# Reading a Minibinder Interface on an FCP1 Homology Domain

One aspartate gives this site its character. It is the second of a closely spaced pair in a loop near the start of the target chain, and phosphatases of this family typically use such a pair for catalysis. The target is an FCP1 homology domain-containing protein from unclassified Bacillota, and the binder is a 64-residue minibinder.

Target sequence: MINNIIFLDIDGVLNSDKYFSSIEDKEDTYTDPVAKLLLDIDMTKVKLLLKVVRISHAKIVISSTWRRMKLYPSIKEALINIGLPIVGETPFLEGQRGEEIRAYLADNQVDNFCIIDDEVFKDYQELEDNLIKTNFYQDGLTKEHANEVVKRLSK

Starting binder: MERSRAERAFAQYKQAFRRFSGRDDPEVRERLFEELLRRARELGGGAFVRRLARRFYLDYEVNR

Predicted complex (target, then binder):
């Protein structure tokens, strides 16, 4: 079995400036704070990601600052219940994204991987070869990005 | 130029939020929250910055 991993950022990937603008005027009647936080996630992007993981037999490792929130365990469980195969998180190394991903790779069996992120961190270096760069100020994750992830994870 | 300035501001807000750990001292968390609000005011209150401030507030309030 090939262990395919997607290192997933959330802001700028599963949401965008366009998305936040589209919900800015909407009234929020939820009482559950987890439900309120999940409004920051664009479910059309979650649907794209679900297709990618199904086709590529991929698992997800969260690299996002969302993993640092106290409510993250509940948010993670909600995303898993939607169908996202989240298997872990990168360790926290003061937000040094490249080093955090490298630390995960050093301690875990990963055969192929992609990084989905809207930023090119200075410490990515050779990891830039694995990056599918989205754009927060456009659409975040697009169908074109999703197709590229599938392509890269198929070798 | 405006996109470049907005991109830098977005990166700055993400960086500030990355320094925030869900286990920080409450005084540190409050200071970071005030800094996020101040930066939001300086940039005209972009939608994402308001969502970050709200996110920080919800996470802090529930775990007090």
């Amino acid at each position: 079995m090939i262990n395919n991993i997607i290192f997933l950022d959330i802001d700028g990937v599963l949401n965008s400036d366009k998305y936040f603008s589209s919900i800015e005027d909407k009234e929020d009647t939820y009482t559950d704070p987890v439900a309120k936080l999940l409004l920051d996630i664009d479910m059309t992007k979650v649907k794209l990601l679900l297709k990618v993981v199904r086709i590529s037999h991929a698992k997800i490792v969260i690299s996002s600052t969302w993993r640092r929130m106290k409510l993250y365990p509940s948010i993670k469980e909600a995303l898993i219940n939607i169908g996202l195969p989240i298997v872990g998180e990168t360790p926290f190394l003061e937000g040094q994204r490249g080093e955090e991903i490298r630390a995960y790779l050093a301690d875990n069996q990963v055969d192929n991987f992609c990084i989905i992120d809207d930023e090119v961190f200075k410490d990515y270096q050779e990891l830039e070869d694995n990056l599918i760069k989205t754009n927060f100020y456009q659409d975040g994750l697009t169908k074109e990005h999703a197709n590229e992830v599938v392509k890269r994870l198929s070798k | 130029m405006e996109r470049s300035r907005a991109e830098r501001a977005f990166a700055q807000y993400k960086q500030a939020f990355r320094r925030f750990s869900g286990r920080d001292d409450p005084e540190v968390r409050e200071r970071l929250f005030e800094e996020l609000l101040r930066r939001a005011r300086e940039l005209g209150g972009g939608a994402f910055v308001r969502r970050l401030a709200r996110r920080f507030y919800l996470d802090y309030e529930v775990n007090r």

That aspartate is the target's Asp11. In the starting model, the binder meets it with Phe48 and Arg55 from helix 3. This helix and the loop after it supply all the steady contacts.

Every verdict on binding here is a prediction taken from a scored model of the interface; the structures are computed too, and nothing has been measured. Each mutant is compared with the working design, the best so far, and replaces it only if predicted to bind better.

## R51Y + L58I

Q: How is the R51Y + L58I mutant predicted to fare against the target, compared with the working design?

A: It is predicted to fare worse, so the working design stays. Arg51, on binder helix 3, lies against the target's Phe20 and forms a salt bridge with its Asp40. Leu58, further along, covers the target's Lys36 and Leu37. The mutant's pose is too uncertain to read new contacts. One likely factor is that tyrosine lacks the charge to pair with Asp40.

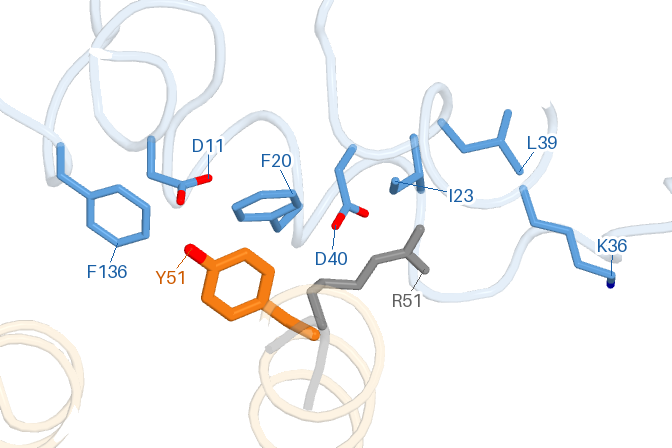
Close-up of R51Y laid onto the earlier pose, old side chain gray, new one orange, and target residues including Phe20 and Asp40 blue. Only one of the repeated predictions is pictured each time, with dashes for its possible hydrogen bonds; the text goes by what most predictions agree on, which may be fewer bonds.

## F10Y + R51H

Q: Is predicted binding better after F10Y + R51H, or not?

A: Not; it is predicted to be much worse, and the swaps are dropped. Phe10, on binder helix 1, has no steady contact to lose, while Arg51 has its salt bridge with the target's Asp40. Histidine is mostly uncharged at neutral pH, so it probably makes a weaker partner there. The model of the mutant is not firm enough to confirm this.

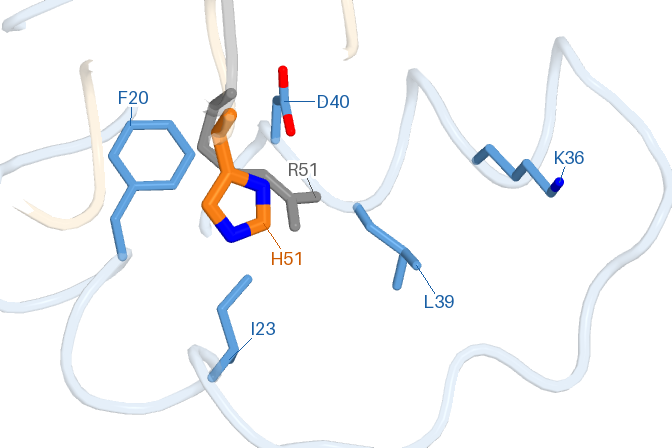
Close-up of R51H with the target's Phe20, Lys36 and Asp40.

## G22A + N63S

Q: If the binder carried G22A + N63S, would its binding to the target be expected to get stronger?

A: No, it is expected to weaken, and the working design is kept. Gly22 sits in the loop after helix 1 without a steady contact. Asn63, in the loop after helix 3, rests on the target's Lys70. Serine is smaller and may cover Lys70 less well, but no reliable pose shows it.

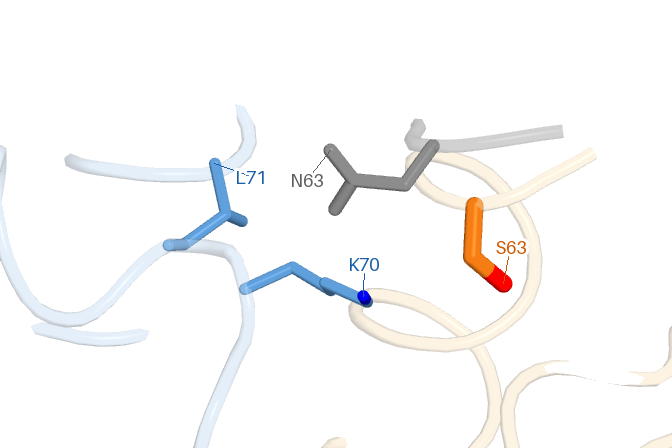
Close-up of N63S with the target's Lys70 and Leu71.

## R29K + N63S

Q: If we swap in R29K + N63S, is the binder predicted to hold the target any differently?

A: Yes, it is predicted to lose some hold, so neither swap is carried forward. Arg29, on helix 2, makes no steady contact, and lysine keeps its positive charge. Asn63 again gives up its place against the target's Lys70 to a smaller serine, which may contribute. The new contacts can't be read with confidence.

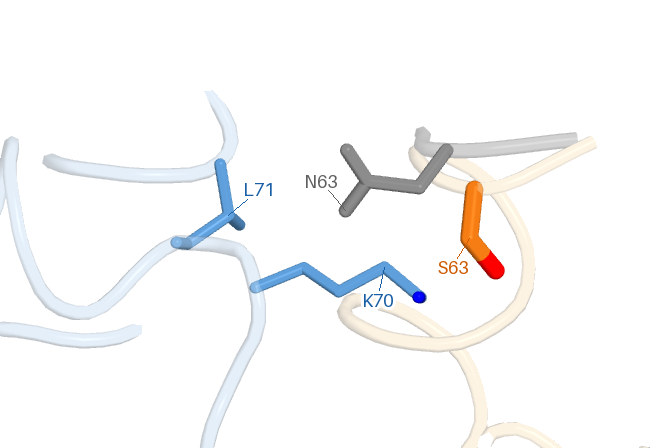
Close-up of N63S, here tried with R29K, with the target's Lys70 and Leu71.

## R3S + R23G + D59P

Q: Up, down, or flat: predicted binding after R3S + R23G + D59P?

A: Down, by a large predicted margin; the working design stands. Arg3 on helix 1 and Arg23 in the next loop have no steady contacts. Asp59, on helix 3, touches the target's Met69 and Lys70 and hydrogen-bonds to the backbone of Lys70 and Leu71. Proline has no polar side chain to replace those bonds, a plausible part of the loss, though the mutant's own pose is unclear.

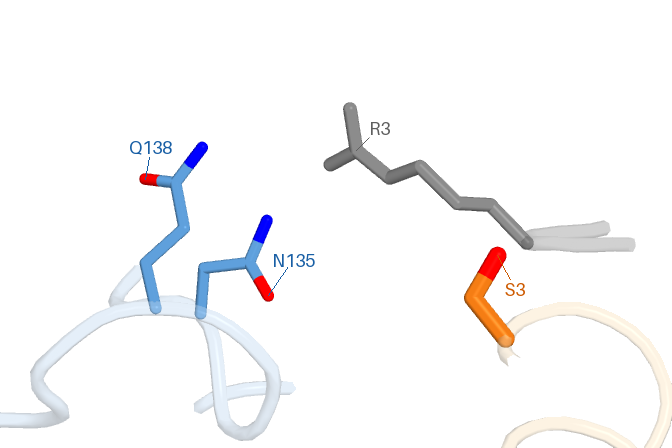
Close-up of R3S laid onto the earlier pose, with the target's Asn135 and Gln138.

## R29Y + R50P + R55L

Q: How would you briefly describe the predicted showing of the R29Y + R50P + R55L mutant beside the working design?

A: It is predicted to fare far worse and is set aside. Arg29 touches nothing steadily. On helix 3, Arg50 pairs with the target's Glu24, while Arg55 pairs with Asp11 and Asp40 and lies against Leu37, Trp66 and Met69. Proline and leucine are both uncharged, so losing those salt bridges is the likely problem, although no dependable pose is available.

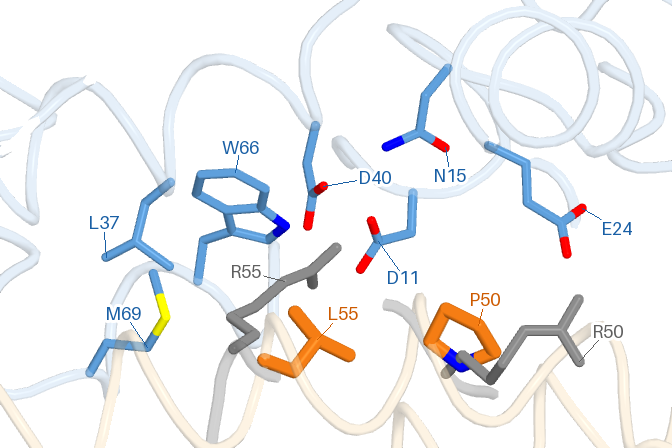
Close-up of R55L and R50P laid onto the earlier pose, with target residues including Asp11, Glu24 and Asp40.

## R29I + R50K + R55G

Q: Is binding predicted to be better after R29I + R50K + R55G, or not?

A: Not; the prediction is much worse, and the working design is unchanged. Arg29 has no steady contact, and lysine at 50 keeps the charge that faces the target's Glu24. Glycine at 55, however, has no side chain to reach Asp11, Asp40 or Trp66, which may explain much of the drop. The model can't place the mutant well enough to test that.

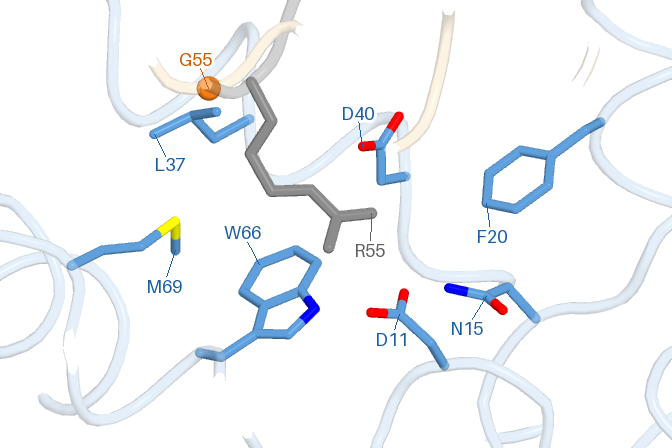
Close-up of R55G laid onto the earlier pose, with target residues including Asp11, Asp40 and Trp66.

## F17L + R51W

Q: Would a binder carrying F17L + R51W be predicted to grip the target more strongly?

A: No, it is predicted to weaken considerably, so both swaps are dropped. Phe17, on helix 1, has no steady contact at this stage. Arg51 gives up its charge for tryptophan, which is large and aromatic but cannot form a salt bridge with the target's Asp40. That is a reasonable suspect, not a proven cause, since the mutant's pose is uncertain.

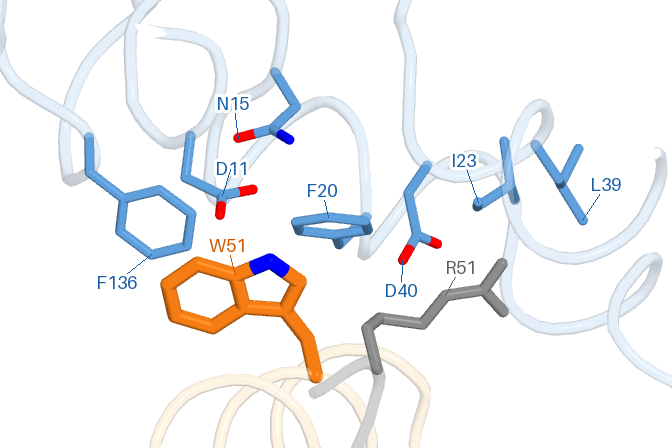
Close-up of R51W with target residues including Phe20 and Asp40.

## R18Y + R51L

Q: With R18Y + R51L swapped in, does the model expect the binder to hold on any differently?

A: Yes, it is expected to lose much of its hold, and the working design remains. Arg18, on helix 1, makes no steady contact here. Leucine at 51 could still suit the target's greasy Phe20, but it offers no charge to Asp40, a likely cost. Again, the new contacts can't be trusted.

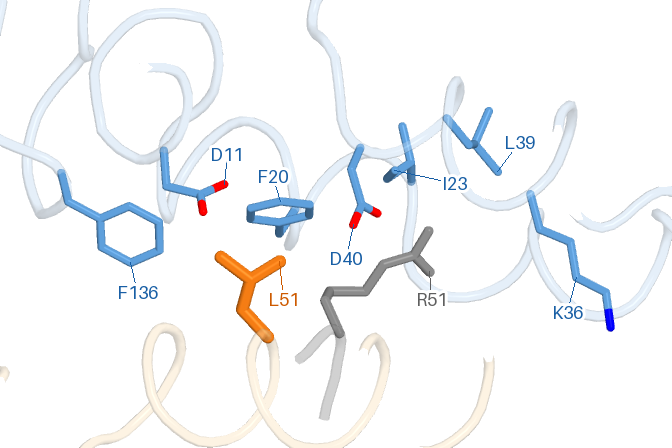
Close-up of R51L with target residues including Phe20 and Asp40.

## F10Y + S21A + A47V

Q: Up, down, or flat: where is binding predicted to go after F10Y + S21A + A47V?

A: Up, by a large predicted margin, and all three swaps join the working design. Tyr10 now hydrogen-bonds to the target's Asp118 and lies against Phe136 and Tyr137. Ala21, in the loop after helix 1, only grazes Thr65 and Arg68, while Val47, on helix 3, keeps Ala47's contact with Phe20. Elsewhere, the binder's Lys14 gains a salt bridge with Glu119, and Phe17 reaches Trp66. Tyrosine's mix of ring and polar group plausibly suits this spot, but the three swaps aren't separated.

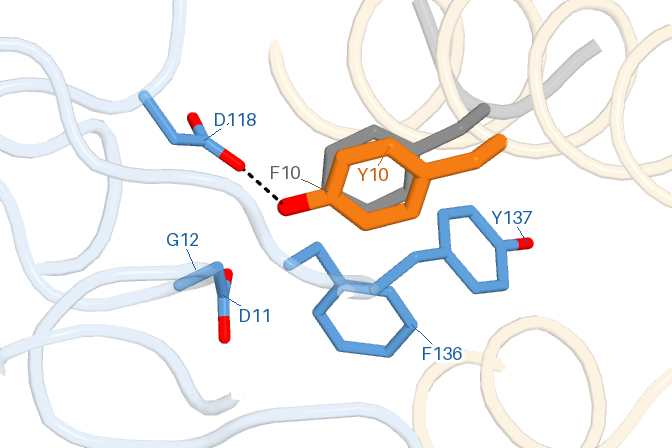
Close-up of F10Y with target residues including Asp118, Phe136 and Tyr137.

## R55L + V62D

Q: Could you sum up how the R55L + V62D mutant is predicted to compare with the working design?

A: It is predicted to fare far worse, so the working design stays. Leu55 keeps only Met69 of Arg55's target contacts, losing both salt bridges. In the loop after helix 3, Asp62 drops Val62's contacts with Pro33 and Leu71. A new hydrogen bond from the binder's Glu7 to the target's Asn135 doesn't make up for this. The missing charge at 55 is a likely contributor.

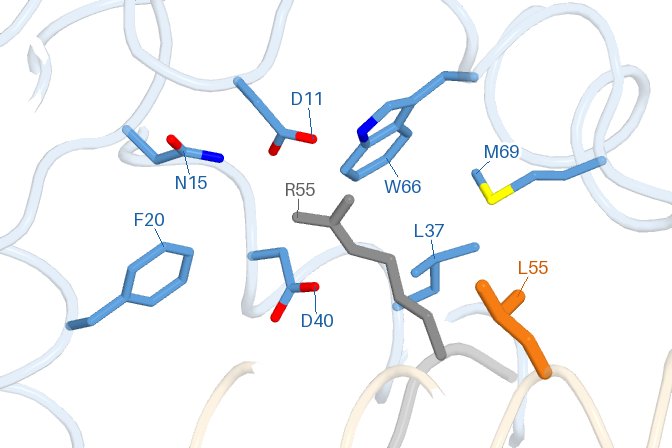
Close-up of R55L with target residues including Asp11, Asp40 and Met69.

## Y10I + R51Y

Q: Is the binder predicted to do better after Y10I + R51Y, or not?

A: Not; it is predicted to do much worse, and neither swap is kept. Tyr10 had its hydrogen bond to the target's Asp118, and Arg51 its salt bridge with Asp40. Isoleucine and tyrosine can't replace those particular polar and charged links, which probably hurts. No trustworthy pose shows what replaces them.

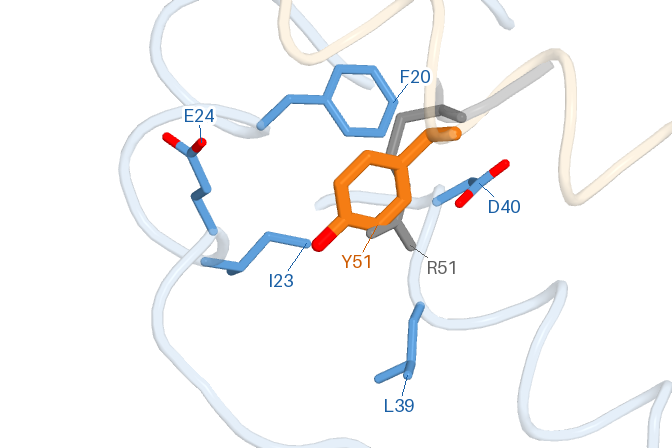
Close-up of R51Y, here tried with Y10I, with target residues including Phe20 and Asp40.

## Y10D + F17S + D24S

Q: If the binder carried Y10D + F17S + D24S, would it be predicted to bind more strongly?

A: No, it is predicted to weaken greatly, so the working design is retained. Asp10 bonds to the target's Tyr137 but loses Asp118 and Phe136. Ser17 loses Phe17's contacts with Thr65, Trp66 and Met69, and Ser24, in the loop after helix 1, loses a faint touch on Lys70. Placing an acid near the acidic Asp118 may be part of the trouble.

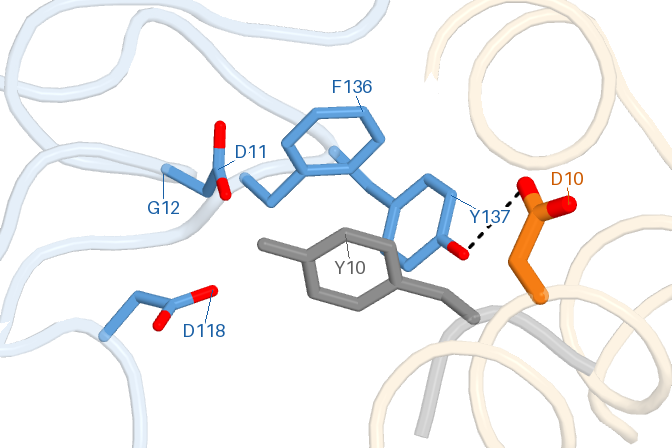
Close-up of Y10D with target residues including Asp118, Phe136 and Tyr137.

## R50K + R51M + R55K

Q: If R50K + R51M + R55K go in, is the hold on the target predicted to change?

A: Yes, much of it is predicted to go, and the swaps are rejected. Lys50 merely brushes the target's Glu24. Met51 keeps Phe20 but not Asp40, and Lys55 keeps its salt bridge with Asp40 but not the one with Asp11. The binder's Tyr13 gains a hydrogen bond to Asp11. Fewer charge pairs overall is the likeliest reading.

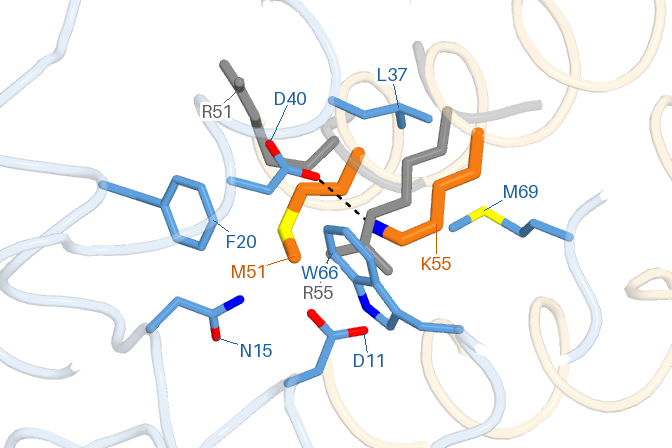
Close-up of R55K and R51M with target residues including Asp11, Phe20 and Asp40.

## F17Q + D24K

Q: Up, down, or flat: what is predicted for binding after F17Q + D24K?

A: Down, and far down by prediction; the working design is untouched. Gln17 hydrogen-bonds to the target's Thr65 but leaves Trp66 and Met69. Lys24 loses the slight contact with Lys70. On helix 3, the binder's Phe48 also comes away from Phe20. Glutamine, polar and not aromatic, is probably a poorer match for Trp66.

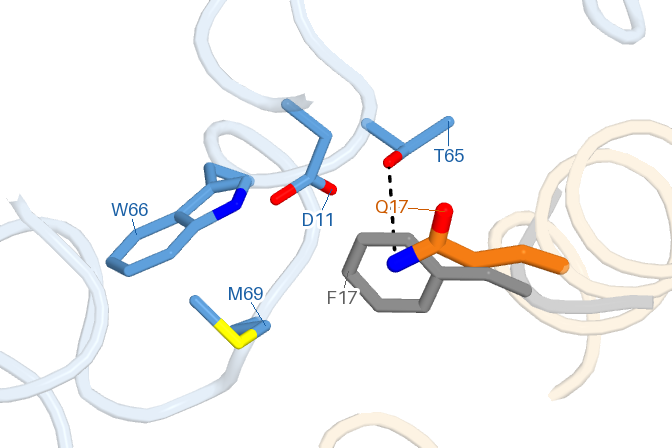
Close-up of F17Q with the target's Asp11, Thr65, Trp66 and Met69.

## R50K + R51K + V62L

Q: In brief, how does the model expect the R50K + R51K + V62L mutant to compare with the working design?

A: It is expected to fare far worse, so nothing is carried forward. Lys51 keeps Phe20 and Asp40 and even adds a salt bridge with the target's Glu27. Lys50, though, loses Glu24, and Leu62 keeps Leu71 but not Pro33. The binder's Val47 also loses Phe20. The missing Glu24 charge pair may matter, but the trio can't be untangled.

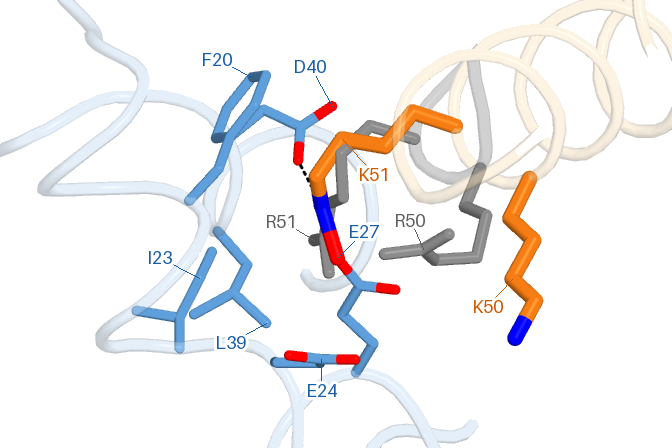
Close-up of R51K and R50K with target residues including Phe20, Glu24, Glu27 and Asp40.

## A6K + V62L

Q: Is binding predicted to improve after A6K + V62L, or not?

A: Better, yes, by a plain predicted margin, and both swaps enter the working design. Lys6, on helix 1, stays against the target's Tyr137 but loses the backbone hydrogen bond Ala6 made to it. Leu62 keeps Leu71 and gives up Pro33. The binder's Glu7 gains a hydrogen bond to Asn135. These mixed changes don't clearly explain the gain.

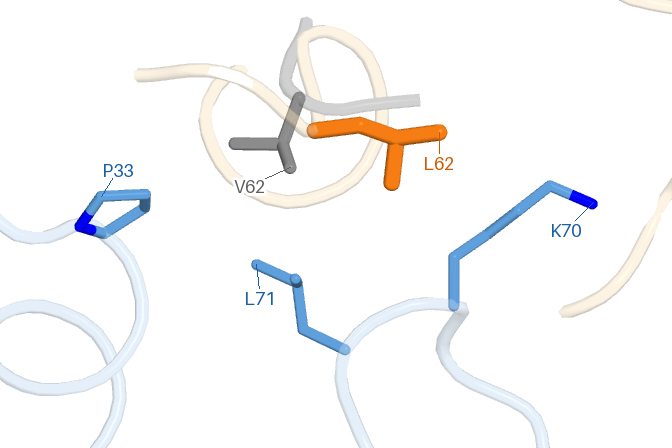
Close-up of V62L with the target's Pro33, Lys70 and Leu71.

## V47F + R55K + L62W

Q: Would V47F + R55K + L62W be predicted to strengthen the binder's grip?

A: No, it is predicted to weaken it badly, and the working design stays. Phe47 touches the target's Glu24 as well as Phe20, and Trp62 regains Pro33 beside Leu71. Lys55 keeps Asp40 but loses its salt bridge with Asp11, and the binder's Phe48 leaves Asp11 too. That weaker hold on Asp11 may outweigh the added bulk.

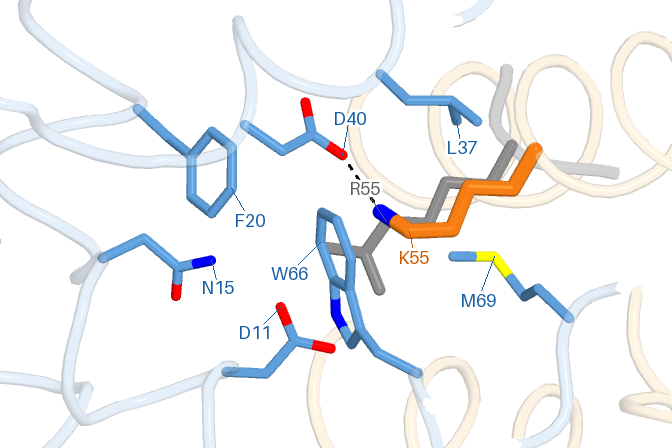
Close-up of R55K with target residues including Asp11, Asp40 and Trp66.

## G44P + V49L

Q: Does swapping in G44P + V49L change how well the binder is predicted to hold on?

A: Yes, it is predicted to hold less well, so the swaps are left out. Gly44, in the loop before helix 3, and Val49, on that helix, have no steady target contact before or after. The contacts therefore don't explain the loss.

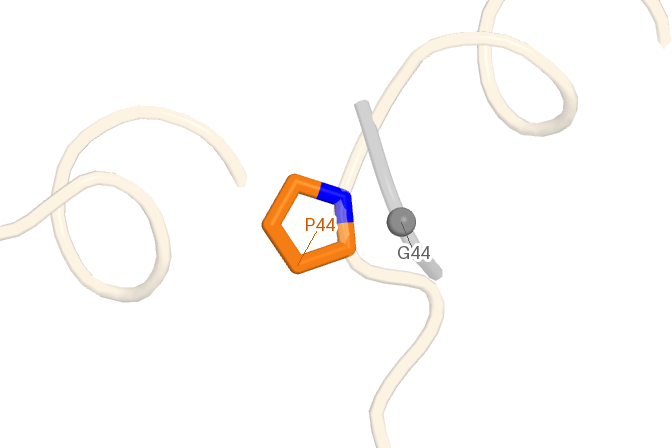
Close-up of G44P, with no target residue near enough to be drawn.

## The best design

The best design is the working design after A6K + V62L. It carries A6K, F10Y, S21A, A47V and V62L, and is predicted to bind far better than the starting binder.

Final binder: MERSRKERAYAQYKQAFRRFAGRDDPEVRERLFEELLRRARELGGGVFVRRLARRFYLDYELNR

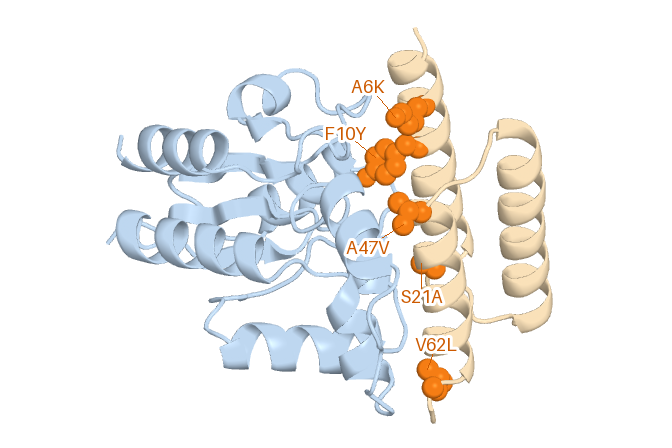
The whole final complex, target pale blue and binder pale orange, with side chains that differ from the start as orange spheres.

## What this target wants from a binder

The predictions favor a two-helix grip. On helix 3, arginines at 50, 51, 54 and 55 face the target's acidic Glu24, Asp40, Asp28 and Asp11. Every mutant that changed 50, 51 or 55 was predicted to do worse, even some with lysine, so arginine is the safer choice. Those swaps always came in company, and Arg54 was never tested.

On helix 1, position 10 appears to want an aromatic ring with a polar group, near Asp118, Phe136 and Tyr137. Tyrosine came in with the largest gain, but also appeared in a losing pair, so its own share is unknown. Phenylalanine at 17 suits Trp66 and Met69; leucine, serine and glutamine there all sat in losing mutants. Lys14 meets the acidic Asp9, Asp118 and Glu119.

Around these, the predictions favor a modest greasy residue at 47 against Phe20, and leucine at 62 against Leu71, though leucine also appeared in one losing trio. Asp59 is worth keeping for its bonds to the backbone of Lys70 and Leu71. What to avoid, with the same caution about combined swaps, is removing positive charge opposite the acids, putting an acid at 10 or 62, or trading the aromatic ring at 17 for something smaller or more polar.